The target was a flavodoxin-like domain-containing protein from Paenibacillus.

Target sequence: MITKAIYYFSLTGKTAALVEDINQQDFPVIRLNNKDPKQFEFGNEEVIVIGSPTYGRGVPPMYFKQIINELRSLTGRKIGLFGSGNTIYGEDFCGAIDTLEELLKQNNEIIFKYKFEGYPTDKVKNKFYEMLKLD

Starting nanobody, numbered sequentially along the chain: EVKLVESGGGLVQPGGSLRLSCAASGSISKFLFIGWYRQTPGKQRDLVADILMRIGTNYGDSVKGRFTISRDNTKNTVYLQMNSLKPEDTAVYYCYGEDLRGREYWGQGTQVTVSS

Backbone model:
């Protein structure tokens, strides 16, 4: 079976809420907030799903900068991206996800990008679960 | 290749203000990081401020609250507003960019001198 994991950062609980009901025996979920960014390494999974809040109360810029070389080191992976944001920012809505896409598509395949606003409803969660069904 | 050209440096009295500009010859939207470093003779270049694409801004500890970085993507220009200047801010200020692949771009520098 395809090896896979979800790595996410969450400040307000919105990103965490999207993944809270995932069976971690089937799809491991790793919260980045508690990982030392100087020592963090992604696993060897074939599929890596990365979740990040963006603009306003998003991932602190220094944390992202400290792991930037680990992100650049990802090659040959299938990448899913998801994130929360606020539509008040217009085209910058979920901008951290767009930044991750630009960075990671250089050496990887982006298989989905999922943006949402607010705490996820069941409808929003079910759409995310469909994106996680890997063929 | 993108080139970065600084302007706006000069002599200013303590407590004064200056605004530096960095004009890029191409789109600044390709930069993962873009901002300013400064260097005094005999020392390493120190981060003053930068913008991490669509994520946020960082400032060096000695300039927080006094300096503000901003950008105008339509003009491909990055600005550094420097307020409450001190003699310790005297340095050559360099515009700096780093693209998605980690390629570094440096301007030639502009002198800022804060003196009575």
């Amino acid at each position: 079976m395809i090896t896979k994991a979800i790595y996410y950062f969450s400040l307000t609980g919105k990103t965490a809420a999207l993944v809270e009901d995932i069976n971690q025996q089937d799809f491991p979920v790793i919260r980045l907030n508690n990982k030392d960014p100087k020592q963090f390494e992604f696993g060897n999974e074939e599929v890596i799903v990365i979740g990040s809040p963006t603009y306003g109360r998003g991932v602190p810029p220094m944390y992202f900068k400290q792991i930037i070389n680990e992100l650049r080191s990802l090659t040959g992976r299938k990448i899913g991206l998801f994130g929360s944001g606020n539509t008040i920012y217009g085209e910058d809505f979920c901008g951290a996800i767009d930044t991750l896409e630009e960075l990671l598509k250089q050496n990887n395949e982006i298989i989905f990008k999922y943006k949402f606003e607010g705490y996820p409803t069941d409808k929003v969660k079910n759409k995310f679960y469909e994106m996680l069904k890997l063929d | 290749e993108v080139k970065l050209v600084e302007s706006g440096g000069g002599l200013v009295q303590p407590g004064g203000s200056l605004r530096l500009s960095c004009a890029a010859s191409g789109s600044i939207s390709k930069f993962l990081f873009i901002g300013w470093y400064r260097q005094t003779p005999g020392k390493q270049r120190d981060l003053v401020a930068d913008i991490l694409m669509r994520i946020g801004t960082n400032y060096g500890d000695s300039v927080k609250g006094r300096f503000t970085i901003s950008r105008d993507n339509t003009k491909n220009t990055v600005y550094l507003q420097m307020n409450s200047l001190k003699p310790e801010d005297t340095a050559v200020y360099y515009c700096y960019g780093e693209d998605l692949r980690g390629r570094e771009y440096w301007g030639q520098g502009t002198q800022v001198t804060v003196s009575s």

All structures and effects on binding described here were computed rather than measured.

The first variant combined N58K in the nanobody's CDR2 with G102P in CDR3. N58 had rested against target M62, while G102 only grazed target R72. Predicted binding was weaker, so the starting design remained the template. No reliable pose emerged, though lysine may have been unwelcome near target K65, or proline may have constrained the loop.

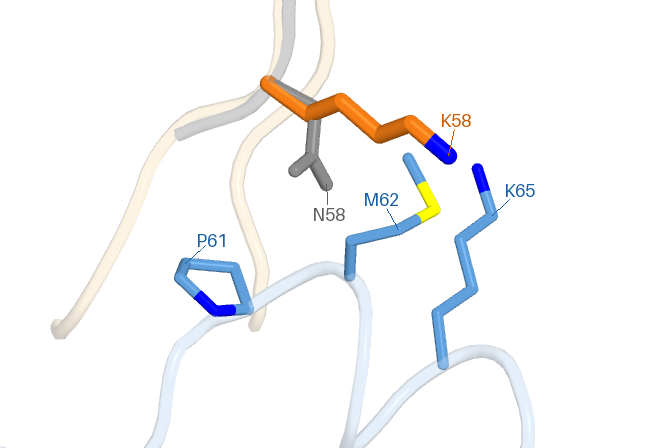
N58K overlaid on the earlier pose near target P61, M62 and K65, with the old side chain gray, the new one orange and target residues blue. Each close-up shows one of several predicted models, with close polar atoms joined by dashes; the description keeps to bonds found in a majority of the models.

Next came L52I in CDR2 and L100M in CDR3. L52 had lain against target F64, and L100 against target E102 and L103, with a backbone hydrogen bond to R72. The variant scored above the template and replaced it. In a shifted pose, I52 met target M62 and K65, and M100 kept the leucine's contacts. Binder M53 gained target F64 and L100, while binder I55 lost F64. The reshaped hydrophobic side chains may together have allowed a closer fit.

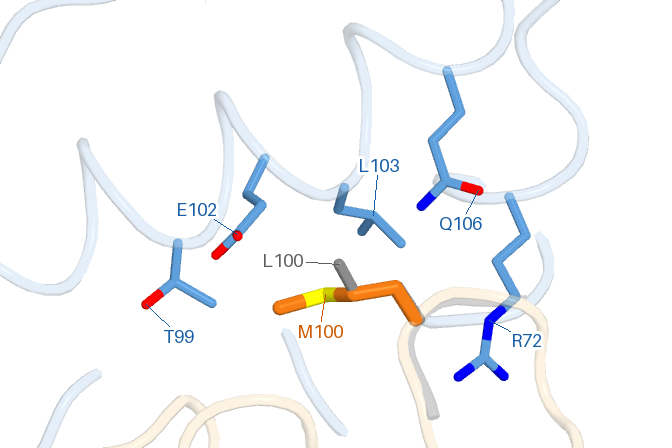
L100M beside target R72, E102 and L103.

D50S and R54K altered two CDR2 residues that formed salt bridges, D50 with target K65 and R54 with target E102. This pair came out far behind in the prediction, and the model could not place it confidently. Serine cannot form a salt bridge whereas lysine can, making D50S the likelier cause, though it was not tested alone.

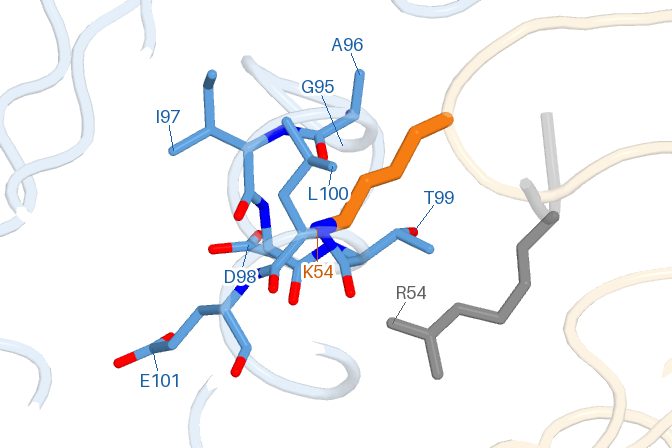
R54K overlaid on the earlier pose near target G95, D98 and T99.

G56D changed a CDR2 residue with no consistent target contact, and E98K changed the CDR3 partner in a salt bridge with target R72. The result was a much poorer predicted binder with an uncertain pose. Lysine would have turned attraction to R72 into repulsion, and losing glycine may also have strained CDR2.

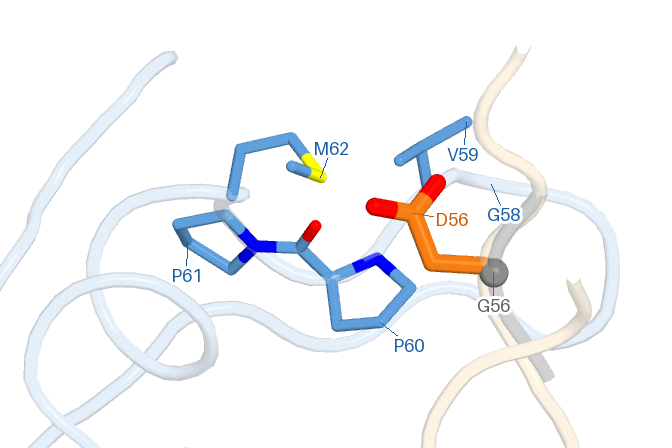
G56D overlaid on the earlier pose near target V59, P60 and P61.

M53R and R54G were neighbors in CDR2. M53 had touched target F64, T99 and L100, with a backbone hydrogen bond to T99, while R54 paired with target E102. Predicted binding was stronger, and this became the template. R53 kept the T99 bond and took over the E102 salt bridge, while G54 made a backbone-to-backbone hydrogen bond with target A96. The pose moved, bringing binder L32, F33 and I52 onto F64 and taking I52 off M62 and K65. Glycine probably let the loop approach closely while the relocated arginine preserved the charge pairing.

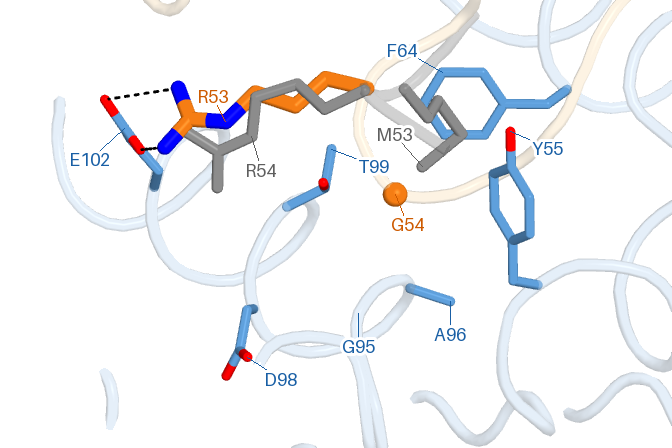
M53R and R54G among target F64, A96, T99 and E102.

I52L and M100L restored the original leucines. I52 had been contacting target P61 and F64, and M100 still held target R72, E102 and L103. The variant scored far below the template and had no dependable pose. Because hydrophobicity changed little, side-chain shape probably mattered at one or both sites.

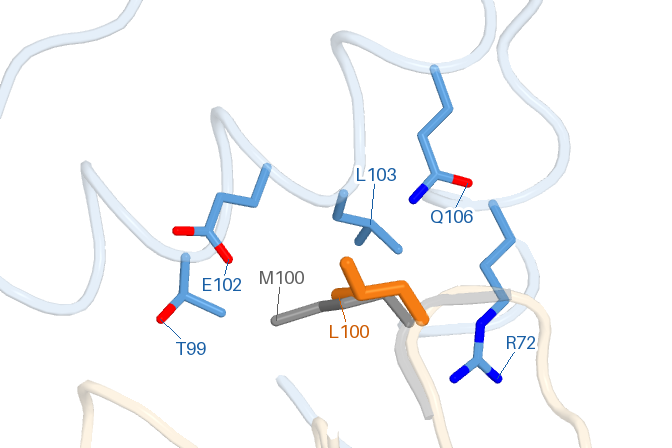
M100L beside target R72, E102 and L103.

L32F enlarged a CDR1 residue lying on target F64 and I68, while I55V shortened a CDR2 residue touching target V59, P61, F64 and A96. Predicted binding was much weaker. No convincing complex was modelled, but phenylalanine could have crowded its site, or valine could have left a gap.

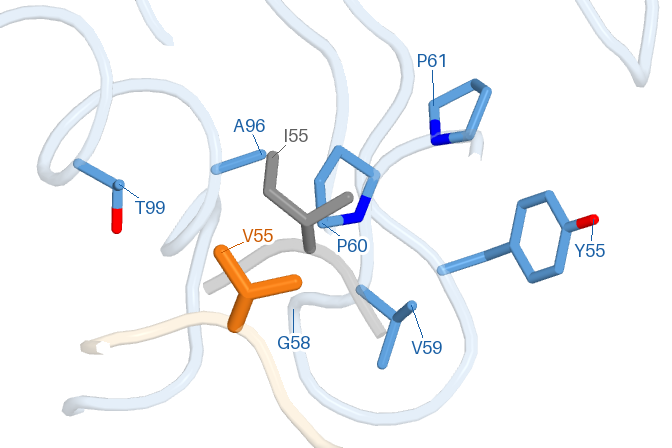
I55V near target V59, P61 and A96.

N58L was paired with R103V in CDR3. N58 had touched target P61 and M62 and hydrogen-bonded to the M62 backbone, while R103 had no lasting contact. This variant was a better predicted binder and became the template. L58 lay against M62, and V103 made no stable contact either. Binder R53 gained target C94, G54 added a backbone hydrogen bond to it, and I55 lost target V59. Leucine plausibly suited the nonpolar methionine, although R103V may have contributed indirectly.

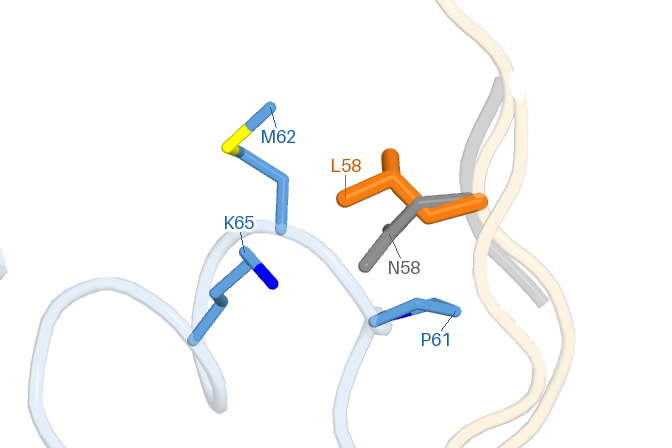
N58L beside target P61, M62 and K65.

I52G removed the side chain resting on target P61 and F64, and T57I changed a CDR2 residue that just brushed P61. The pair fell far behind in the prediction. G52 made no consistent contact, and I57 remained marginal. Binder L32 also lost F64, and both R53 and G54 lost target C94. Emptying position 52 probably loosened the surrounding interface.

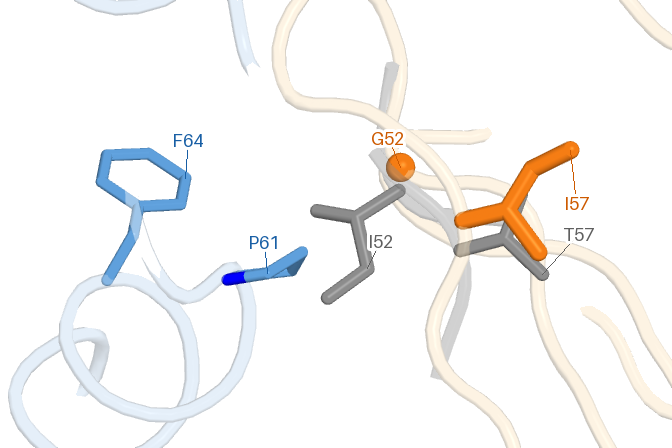
I52G and T57I near target P61 and F64.

L32G and E98D shortened the residue covering target F64 and I68 and the one paired with target R72. The variant scored far below the template, with no trustworthy pose. Glycine would have uncovered a hydrophobic patch, and aspartate, though still negative, may have been too short for R72.

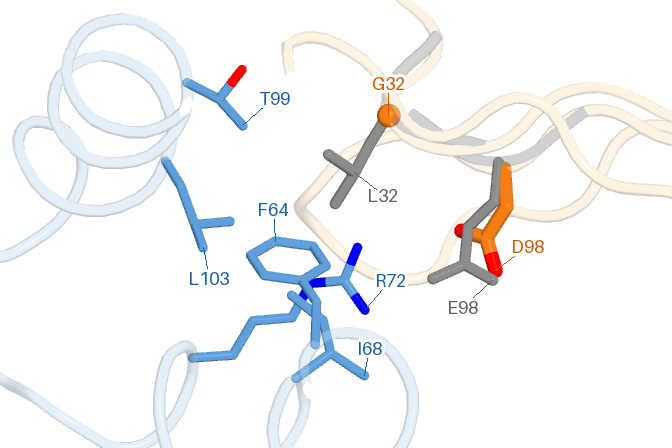
L32G and E98D overlaid on the earlier pose near target F64, I68 and R72.

G54D and M100K both introduced charge. G54 had hydrogen-bonded to the backbones of target C94 and A96, while M100 lay against target E102 and L103 and bonded to R72 through its backbone. This was a far poorer predicted binder, and its placement was unresolved. Aspartate may have obstructed the close backbone approach, or lysine may have fitted badly beside nonpolar L103 and positive R72.

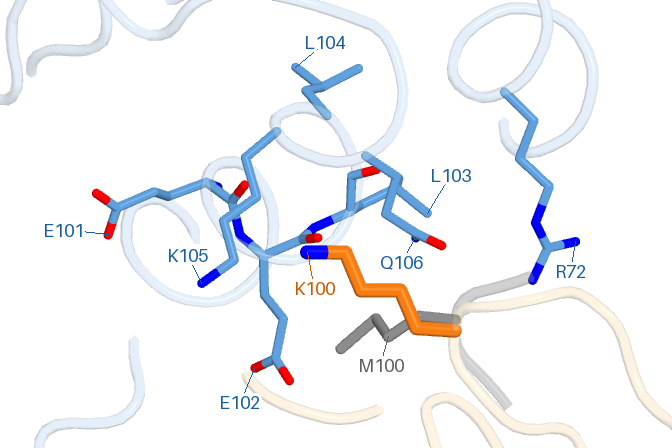
M100K overlaid on the earlier pose near target R72, E102 and L103.

L32Y and D99F put aromatic rings in place of the leucine on target F64 and I68 and a CDR3 aspartate whose backbone bonded to target R72. Predicted binding dropped sharply, and no pose was well supported. Tyrosine may have been too bulky, as suspected for phenylalanine at 32, while D99F could have disturbed CDR3.

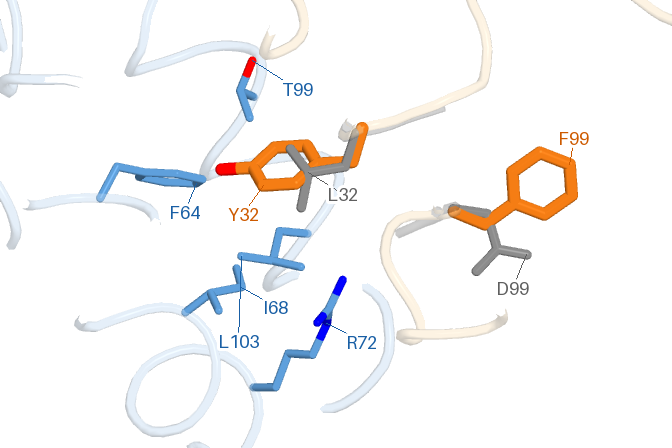
L32Y and D99F overlaid on the earlier pose near target F64, I68 and R72.

F33W in CDR1 came with R101Y in CDR3. F33 had contacted target F64, K65 and I68, whereas R101 only skimmed target R72 and Q106. The variant came out behind in the prediction. W33 kept the same partners, Y101 settled against Q106, and binder I52 gained K65, but binder R53 and G54 lost target C94. The larger rings may have nudged CDR2 out of position.

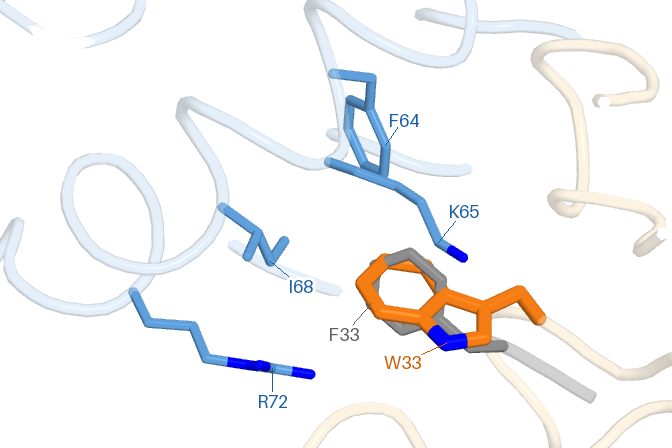
F33W beside target F64, K65 and I68.

F33V shrank that same CDR1 contact with target F64, K65 and I68, and I55R replaced the residue nestled against target P61, F64 and A96. The pair scored far below the template and could not be positioned reliably. Valine probably covered too little surface, and arginine would have pushed a long, charged side chain into a nonpolar site.

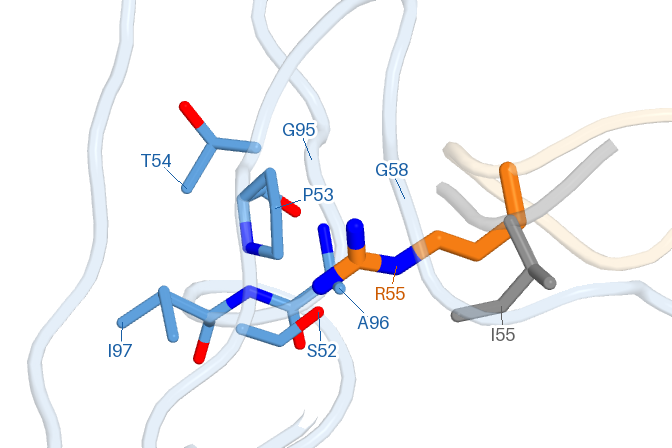
I55R overlaid on the earlier pose near target P53, G95 and A96.

I52A trimmed the contact with target P61 and F64, while T57Y enlarged the residue at the edge of P61. Predicted binding was weaker. A52 hardly reached F64, and Y57 still only grazed P61. Binder I55 gained target V59 and L58 gained target K65, but these apparently did not compensate for the lost isoleucine packing.

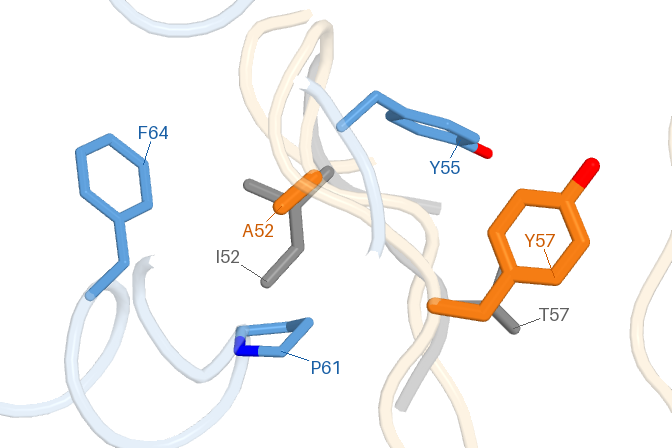
I52A and T57Y near target P61 and F64.

The best design overall carried L52I, M53R, R54G, N58L, L100M and R103V. It scored far above the starting nanobody, with moderate confidence in its predicted interface.

Final sequence: EVKLVESGGGLVQPGGSLRLSCAASGSISKFLFIGWYRQTPGKQRDLVADIIRGIGTLYGDSVKGRFTISRDNTKNTVYLQMNSLKPEDTAVYYCYGEDMRGVEYWGQGTQVTVSS

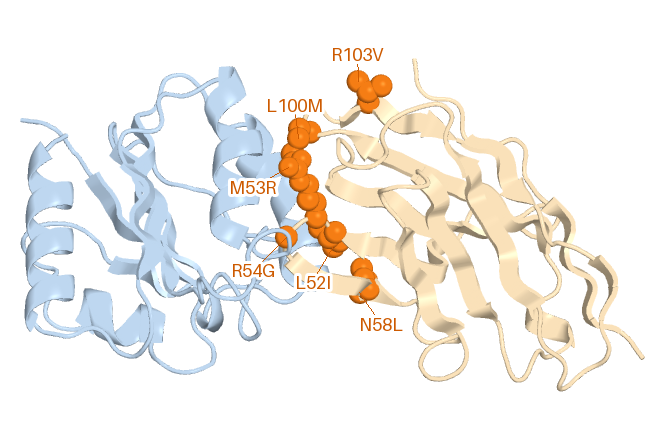
The final complex, with the target pale blue, the binder pale orange and side chains that differ from the start as orange spheres.

Since substitutions came in pairs, the preferences at individual positions remain inferences. The predictions favored well-fitted hydrophobic side chains over target P61, M62, F64 and I68: leucine at binder 32, phenylalanine at 33, isoleucine at 52 and 55, and leucine at 58. Methionine at binder 100 suited the surface at target E102 and L103.

Around that core, they favored complementary charges, with binder D50 facing target K65, binder R53 facing target E102, and binder E98 facing target R72. Glycine at binder 54 accompanied backbone bonding to target C94 and A96, while the backbones of binder 99 and 100 held R72.

The changes to avoid, by these predictions, were shrinking or enlarging the hydrophobic residues at 32 and 33, trimming 52 or 55, adding charge to nonpolar sites, and removing, shortening or reversing the acidic side chains that met the target's positive charges.